Interviewer: The target is a bacterial cupin type-2 domain-containing protein, and the binder is a small designed protein of two helices joined by a loop.
Target sequence: MKFENLFAPANTPTTDEVFEKLLSTSHFTLERIISTGQATPPGEWYNQEQDEWVILLSGSAGLLFEAQDTIQVLRPGDYVHIPAHLRHRVEWTDSSQPPVWLALHYKKTSPDN
Starting binder sequence: QELLDEAERAAISLRAGYEQLRPNFSPEDADLLRELFERIAEQIRRRYRRRRRRRRRRRRRRR

Folding the sequences together gives this model.
């Protein structure tokens, strides 16, 4: 596992979020994500095959789950477990203090096993 | 000062997250995840501690 600085600057303006895979095993993938004002395109939703656990480490962002009417605002230290197949979208990300996210994607070992 | 509070909240959240996540993994993978989260929490604390101590970032270099 090799990462030196989770907060290494991504101050170069970009049009897309920056994803860096920190560690990947057959059971999970850990990523660092840097957002600079991006939001999920209108009418689009994430619908993922794996569970995700995500924490915001800096900045702020607004997250919306399909089953909810209210945008959930995340601040540093806030985390969310997003079950597989639960539709969600990023409504906004802070453009003045770009968020750094840490996202863990994993396949739940079924309690049925 | 406020950054220190944020760092501690993030470290607490990583610990809580690990406890929430742990049952989903084999013991070996759970240990790996624990180590990852502990290293990440330490890096967060170091980052905020350094920024607070240095108050003003010295211009080391230009880009």
């Amino acid at each position: 596992m090799k990462f030196e600085n989770l907060f290494a600057p991504a101050n170069t303006p970009t049009t897309d979020e920056v994803f860096e895979k920190l560690l990947s095993t057959s059971h999970f993938t850990l990523e660092r994500i840097i957002s600079t004002g991006q939001a999920t395109p209108p009418g689009e939703w994430y619908n993922q095959e794996q569970d995700e656990w995500v924490i915001l480490l800096s900045g702020s962002a607004g997250l919306l789950f399909e089953a909810q009417d209210t945008i959930q605002v995340l601040r540093p230290g806030d985390y969310v477990h997003i079950p597989a197949h639960l539709r969600h979208r990023v409504e906004w990300t802070d453009s003045s203090q770009p968020p750094v996210w840490l996202a863990l994607h994993y396949k739940k070992t079924s309690p049925d096993n | 000062q406020e950054l220190l509070d944020e760092a501690e909240r993030a470290a607490i959240s990583l610990r809580a997250g690990y406890e929430q996540l742990r049952p989903n993994f084999s013991p070996e993978d759970a240990d790996l995840l624990r180590e990852l989260f502990e290293r990440i929490a330490e890096q967060i604390r170091r980052r905020y501690r350094r920024r607070r101590r240095r108050r003003r970032r010295r211009r080391r270099r230009r880009r």
Structures and binding effects alike are computed here, not measured, so experiments might tell a different story. Trial 1 makes two swaps in the binder, S13I and F25Y. How does it fare?

Designer: Predicted affinity falls sharply, so the starting design remains the best design so far. S13, on helix 1, hydrogen-bonds through its side chain to the backbone of the target's G77 and also touches Y79. F25, in the loop, sits against the target's F28, L104 and Y106. The model finds no reliable placement for the variant, so its new contacts can't be read. One possible reason is that tyrosine brings a polar hydroxyl to a largely greasy spot, but the two swaps can't be separated.

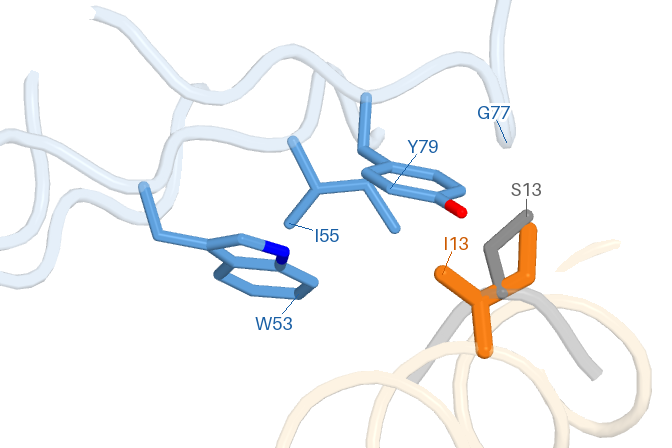
S13I on the binder, with the old side chain in gray, the new one in orange and the target's W53, I55, G77 and Y79 in blue. Dashes in these pictures mark polar contacts in a single prediction; only those that persist from model to model count as bonds in the text.

Interviewer: Trial 2 swaps A16P on helix 1 and L33D on helix 2. What happens?

Designer: The pair is predicted to be severely damaging, and neither swap is kept. A16 only grazes the target's Y79, while L33 rests on the target's L104. Again the variant has no trustworthy pose. Proline tends to disrupt a helix, and aspartate puts a charge where leucine met leucine; either could be the cause, or both.

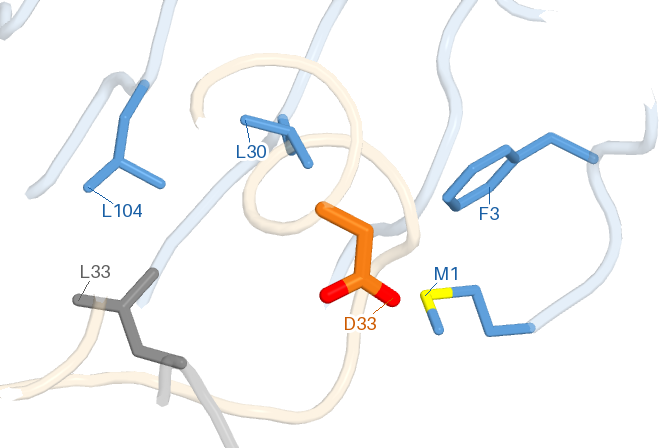
L33D laid onto the earlier design's pose, near the target's M1, F3, L30 and L104.

Interviewer: Trial 3 combines A10T, S13Q and L36M. Where does that leave the binder?

Designer: It is a better predicted binder, and all three swaps carry forward as the best design so far. On helix 1, T10 settles against the target's L57 and G77, which A10 only brushed. Q13 keeps what S13 had: the side-chain hydrogen bond to G77's backbone and the contact with Y79. On helix 2, M36 stays on the target's L23 and L30 but trades M1 for F3. Elsewhere, N24 loses a backbone hydrogen bond to T109 and L32 loses L23. Threonine's extra size may help at position 10, though no swap is tested alone.

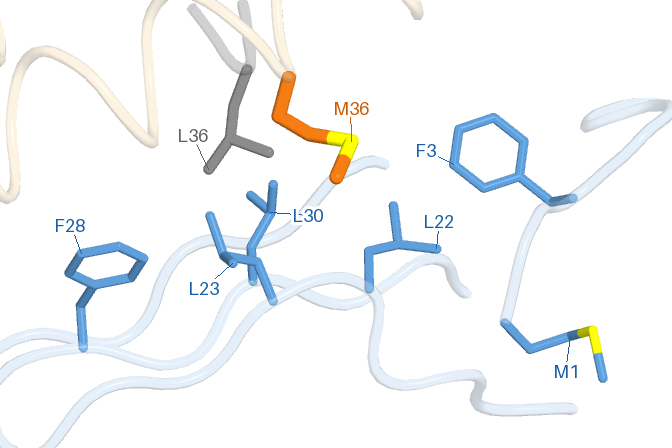
L36M beside the target's M1, F3, L22, L23, F28 and L30.

Interviewer: Trial 4 swaps E6M, F25Y and I40V. What is the outcome?

Designer: A much poorer predicted binder, so the trial 3 design stands. M6 still touches the target's P76, as E6 did, and V40 keeps L6 and L102 while adding L57. Y25 holds F28 and Y106 and gains H27, but loses L104. Nearby, N24 lets go of Y106 and D29 of F28. The tyrosine hydroxyl is again a plausible culprit, but it shares the trial with two other swaps.

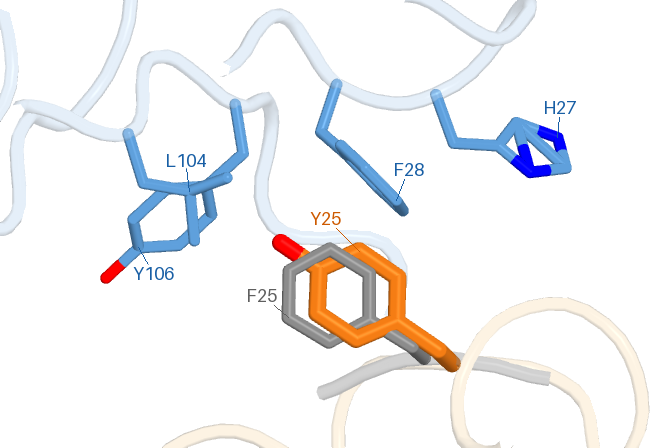
F25Y beside the target's H27, F28, L104 and Y106.

Interviewer: Trial 5 swaps I40A and Q43L, both on helix 2. Does predicted affinity move?

Designer: Hardly at all, and the best design so far stays as it is. I40 packs against the target's L6 and L102; the smaller A40 only grazes them. Q43 touches F3, N5 and L6 and hydrogen-bonds to L6's backbone. L43 loses that bond but stays against F3, E4 and L6. Leucine's greasy contact may offset the lost polar one, though the two swaps could also be cancelling each other.

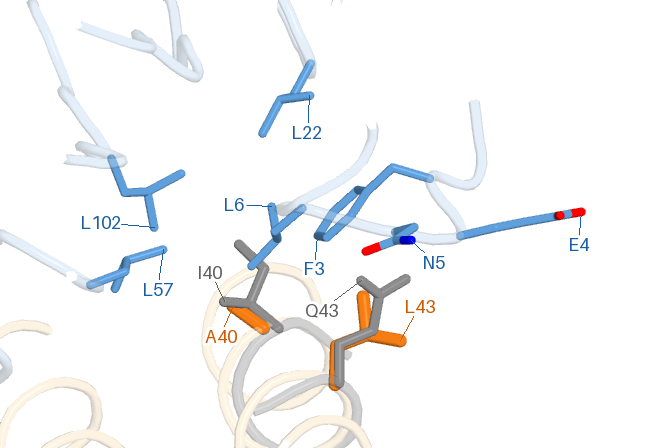
Q43L and I40A near the target's F3, E4, N5, L6, L22, L57 and L102.

Interviewer: Trial 6 brings Q13S, D29E and I40V together. What do the predictions say?

Designer: The set is tolerated, with no real change, so none of it is kept. S13 makes the same contacts as Q13. On helix 2, D29 hydrogen-bonds to the target's H27 and touches F28; the longer E29 bonds to both T25 and H27 but leaves F28. V40 keeps L6 and L102 and adds F3 and L57. Against that, the binder's R39 comes close to the target's K2, and like charges repel, which may offset some of the gains.

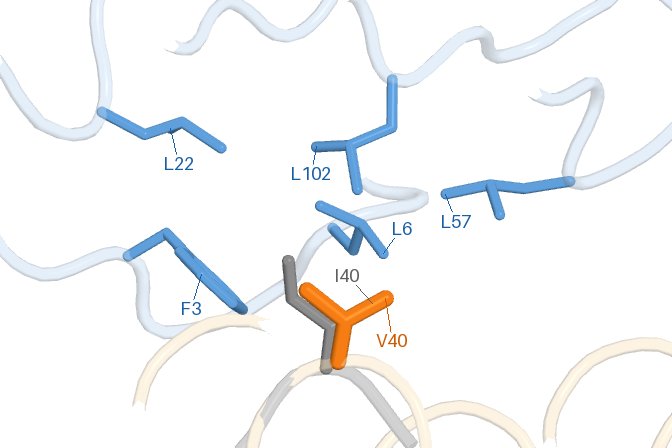
I40V near the target's F3, L6, L22, L57 and L102.

Interviewer: In trial 7, the swaps are T10M on helix 1 and L32W on helix 2. How do they do?

Designer: Predicted affinity falls, and both are dropped. Yet the contacts look fuller: M10 keeps the target's L57 and G77 and adds P76, while W32 packs firmly on L23, which L32 only skims. The one listed loss is L33's contact with F28. That doesn't clearly explain the drop; the bulk of the new side chains may carry a cost the contacts don't show.

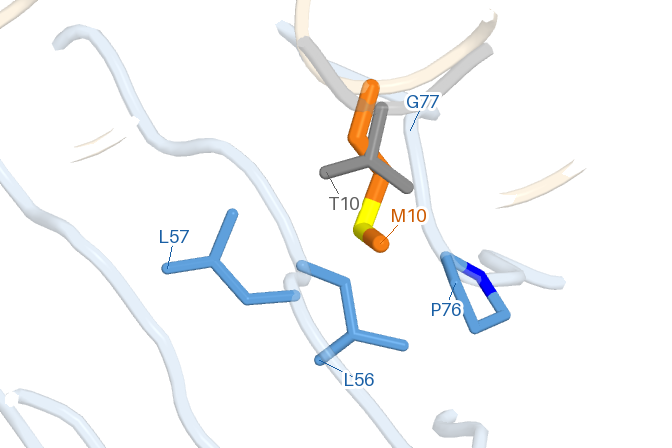
T10M near the target's L56, L57, P76 and G77.

Interviewer: Trial 8 makes three swaps on helix 2: D29E, I44V and R47E. What follows?

Designer: Together they are predicted to be advantageous, and all three carry forward. E29 keeps the target's H27 and F28 and adds T25. V44 stays on F7 and picks up L57, and E47 still packs on F7, as R47 did. Y48 also gains a side-chain hydrogen bond to L57's backbone. Glutamate's longer reach may contribute at position 29, but D29E brought no gain in trial 6's company, so the credit belongs to the set.

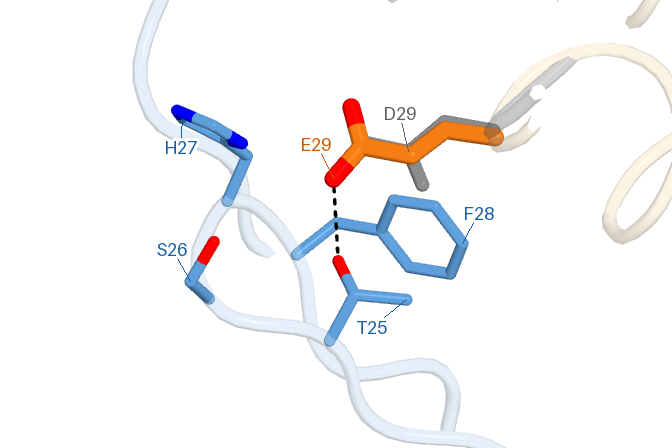
D29E near the target's T25, S26, H27 and F28.

Interviewer: Trial 9 swaps T10V and G17N on helix 1. Is the binder better or worse for it?

Designer: Neither, by any clear margin, and the trial 8 design stays in place. T10 packs on the target's L57 and G77 and hydrogen-bonds to G77's backbone. V10 can't make that bond, but it touches L57 and P76. N17 packs on W53 and Y79, which G17 barely reaches. Meanwhile R9 loses its salt bridge with D78 and its bond to P76's backbone, and Q13 loses its bond to G77. The new greasy contact may make up for the polar losses.

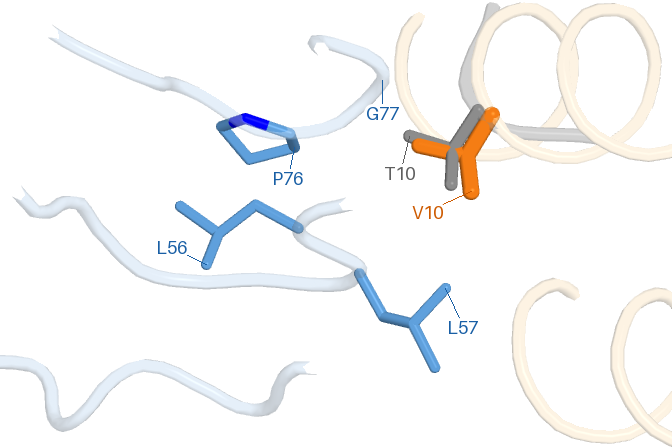
T10V near the target's L56, L57, P76 and G77.

Interviewer: Trial 10 swaps Q13M on helix 1 and R55K far along helix 2. What is the verdict?

Designer: Predicted affinity holds steady, so neither swap is adopted. M13 gives up the hydrogen bond to G77's backbone but still packs on G77 and Y79, which may be enough. R55 only grazes the target's Q97, and K55 has no lasting contact at all.

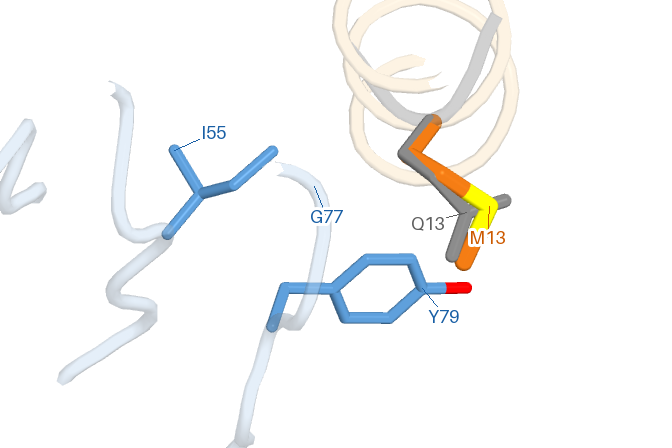
Q13M near the target's I55, G77 and Y79.

Interviewer: Trial 11 swaps E2N and A7G, both near the start of helix 1. Do they matter?

Designer: They do: this is a better predicted binder, and both carry forward. Neither position touches the target before or after. Elsewhere F25 gains the target's H27, while E29 loses its bond to T25. Those small shifts don't account for the gain, and its cause stays open.

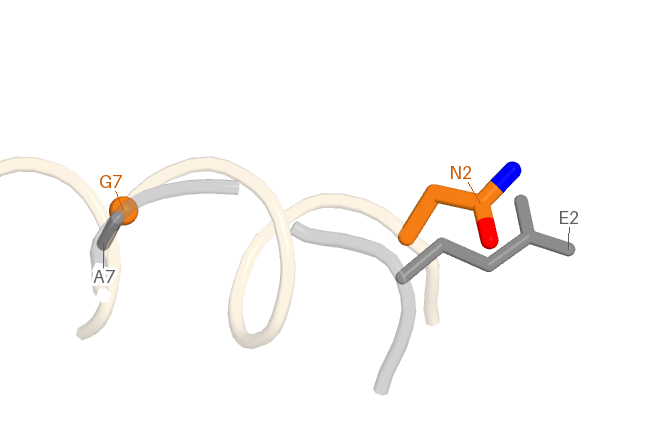
E2N and A7G on helix 1, with no target residue close enough to be drawn.

Interviewer: Trial 12 swaps R9V, F25W and I40L. What becomes of the binder?

Designer: Predicted affinity drops steeply, and the trial 11 design remains the best design so far. V9 loses everything R9 has: the salt bridge with the target's D78, the bond to P76's backbone and the contact with G77. W25 keeps H27, F28 and Y106 but misses L104. L40 holds the same L6 and L102 as I40. Tryptophan may simply be too large for the loop's site, though R9V could share the blame.

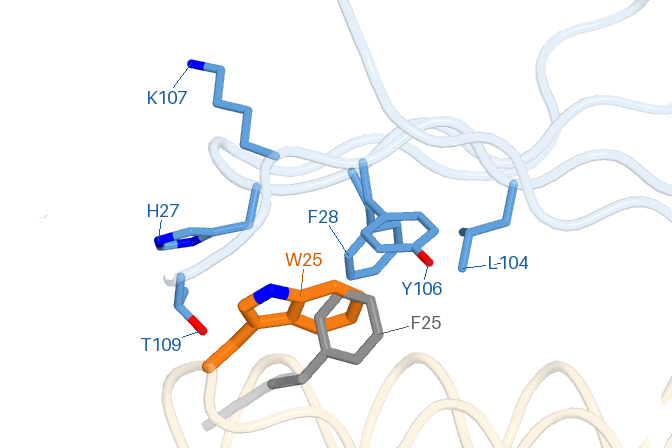
F25W near the target's H27, F28, L104, Y106, K107 and T109.

Interviewer: Trial 13 swaps L14N and Q20M on helix 1 and E47L on helix 2. How does that turn out?

Designer: Badly: the trio is predicted to be highly damaging, and none is kept. L14 packs on the target's I55 and L57, whereas N14 barely meets them. M20 gives up Q20's hydrogen bond to W53 but packs on W53 and Y79. L47 stays on F7. A polar asparagine among greasy target residues is a likely reason, though not an isolated one.

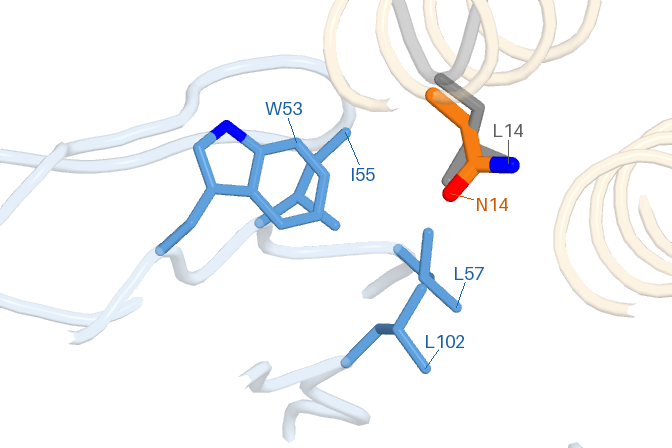
L14N near the target's W53, I55, L57 and L102.

Interviewer: Trial 14 swaps L3F and E35R. Any effect?

Designer: No meaningful one, and the best design so far is unchanged. Neither position contacts the target with either side chain, which fits the flat result. The only listed difference is that the binder's R39 now packs on the target's F3.

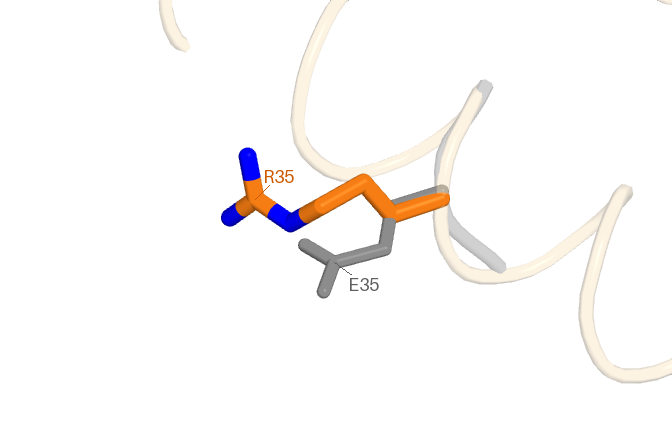
E35R on helix 2, with no target residue close enough to be drawn.

Interviewer: Trial 15 swaps Q13S, R22A and I40V. What changes?

Designer: Very little in predicted affinity, so the swaps are left out. S13 repeats Q13's contacts with the target's G77 and Y79, and position 22 touches nothing either way. V40 keeps L6 and L102 and adds F3 and L57. Valine is greasy like isoleucine, which may be why the site accepts it.

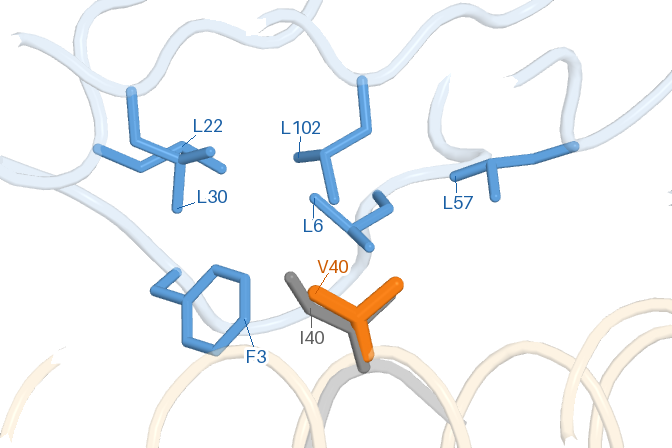
I40V near the target's F3, L6, L22, L30, L57 and L102.

Interviewer: Trial 16 swaps G17D, L21I and F25L. Where does it land?

Designer: Far below the best design so far in predicted affinity, so nothing is carried forward. L25 keeps only the target's F28, losing H27, L104 and Y106. I21 holds W53 and L104 but not Y106, and D17 packs on Y79. R9 also loses its salt bridge with D78. Leucine lacks phenylalanine's aromatic ring, which may matter most here, but three swaps arrive together.

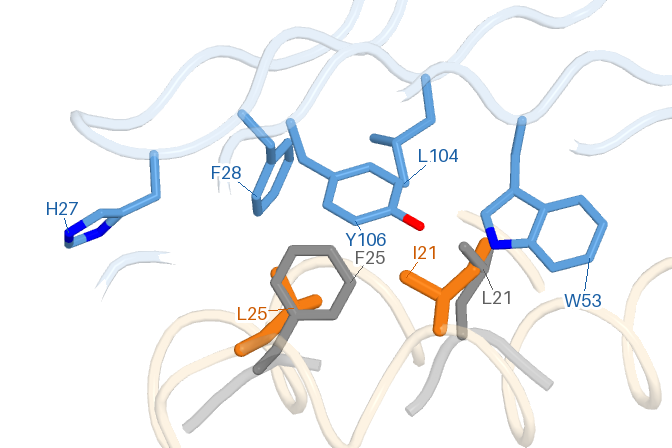
F25L and L21I near the target's H27, F28, W53, L104 and Y106.

Interviewer: Which design comes out on top overall?

Designer: The trial 11 design, predicted to be a far better binder than the start. It carries E2N, A7G, A10T, S13Q, D29E, L36M, I44V and R47E.
Final binder sequence: QNLLDEGERTAIQLRAGYEQLRPNFSPEEADLLREMFERIAEQVRREYRRRRRRRRRRRRRRR

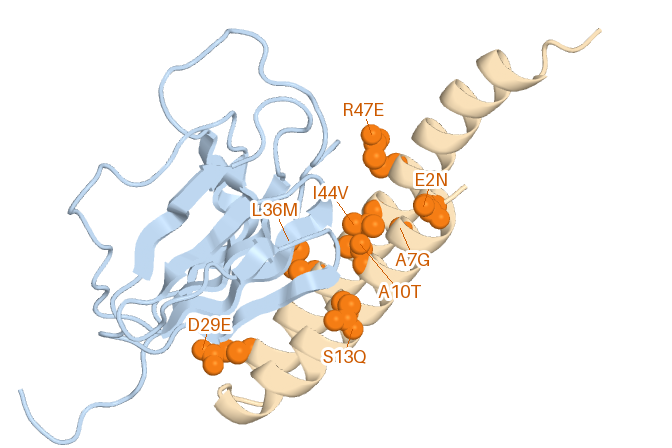
The whole final complex, with the target in pale blue, the binder in pale orange and the side chains that differ from the start as orange spheres.

Interviewer: So what does this target want from a binder?

Designer: Above all, the predictions favor phenylalanine at loop position 25, against the target's H27, F28, L104 and Y106. Tyrosine, tryptophan and leucine all appear only in sharply worse trials, though always with other swaps. They also favor greasy side chains at 14, facing I55 and L57, and at 33, facing F28 and L104; a polar or charged replacement there is best avoided, with the same caution. L21, against W53, L104 and Y106, looks worth keeping.

Other positions are more forgiving. Position 13 accepts serine, glutamine or methionine beside G77 and Y79, so its hydrogen bond seems helpful at most. Position 40 takes isoleucine or valine against L6 and L102, and even alanine in one pairing. At position 10, threonine or valine fares better than methionine, whose one trial also carries L32W. Glutamate at 29, reaching H27, and methionine at 36, on L23 and L30, belong to winning sets but are unproven alone. A proline within helix 1 is a risk. And as E2N and A7G show, a predicted gain can come from positions that never touch the target.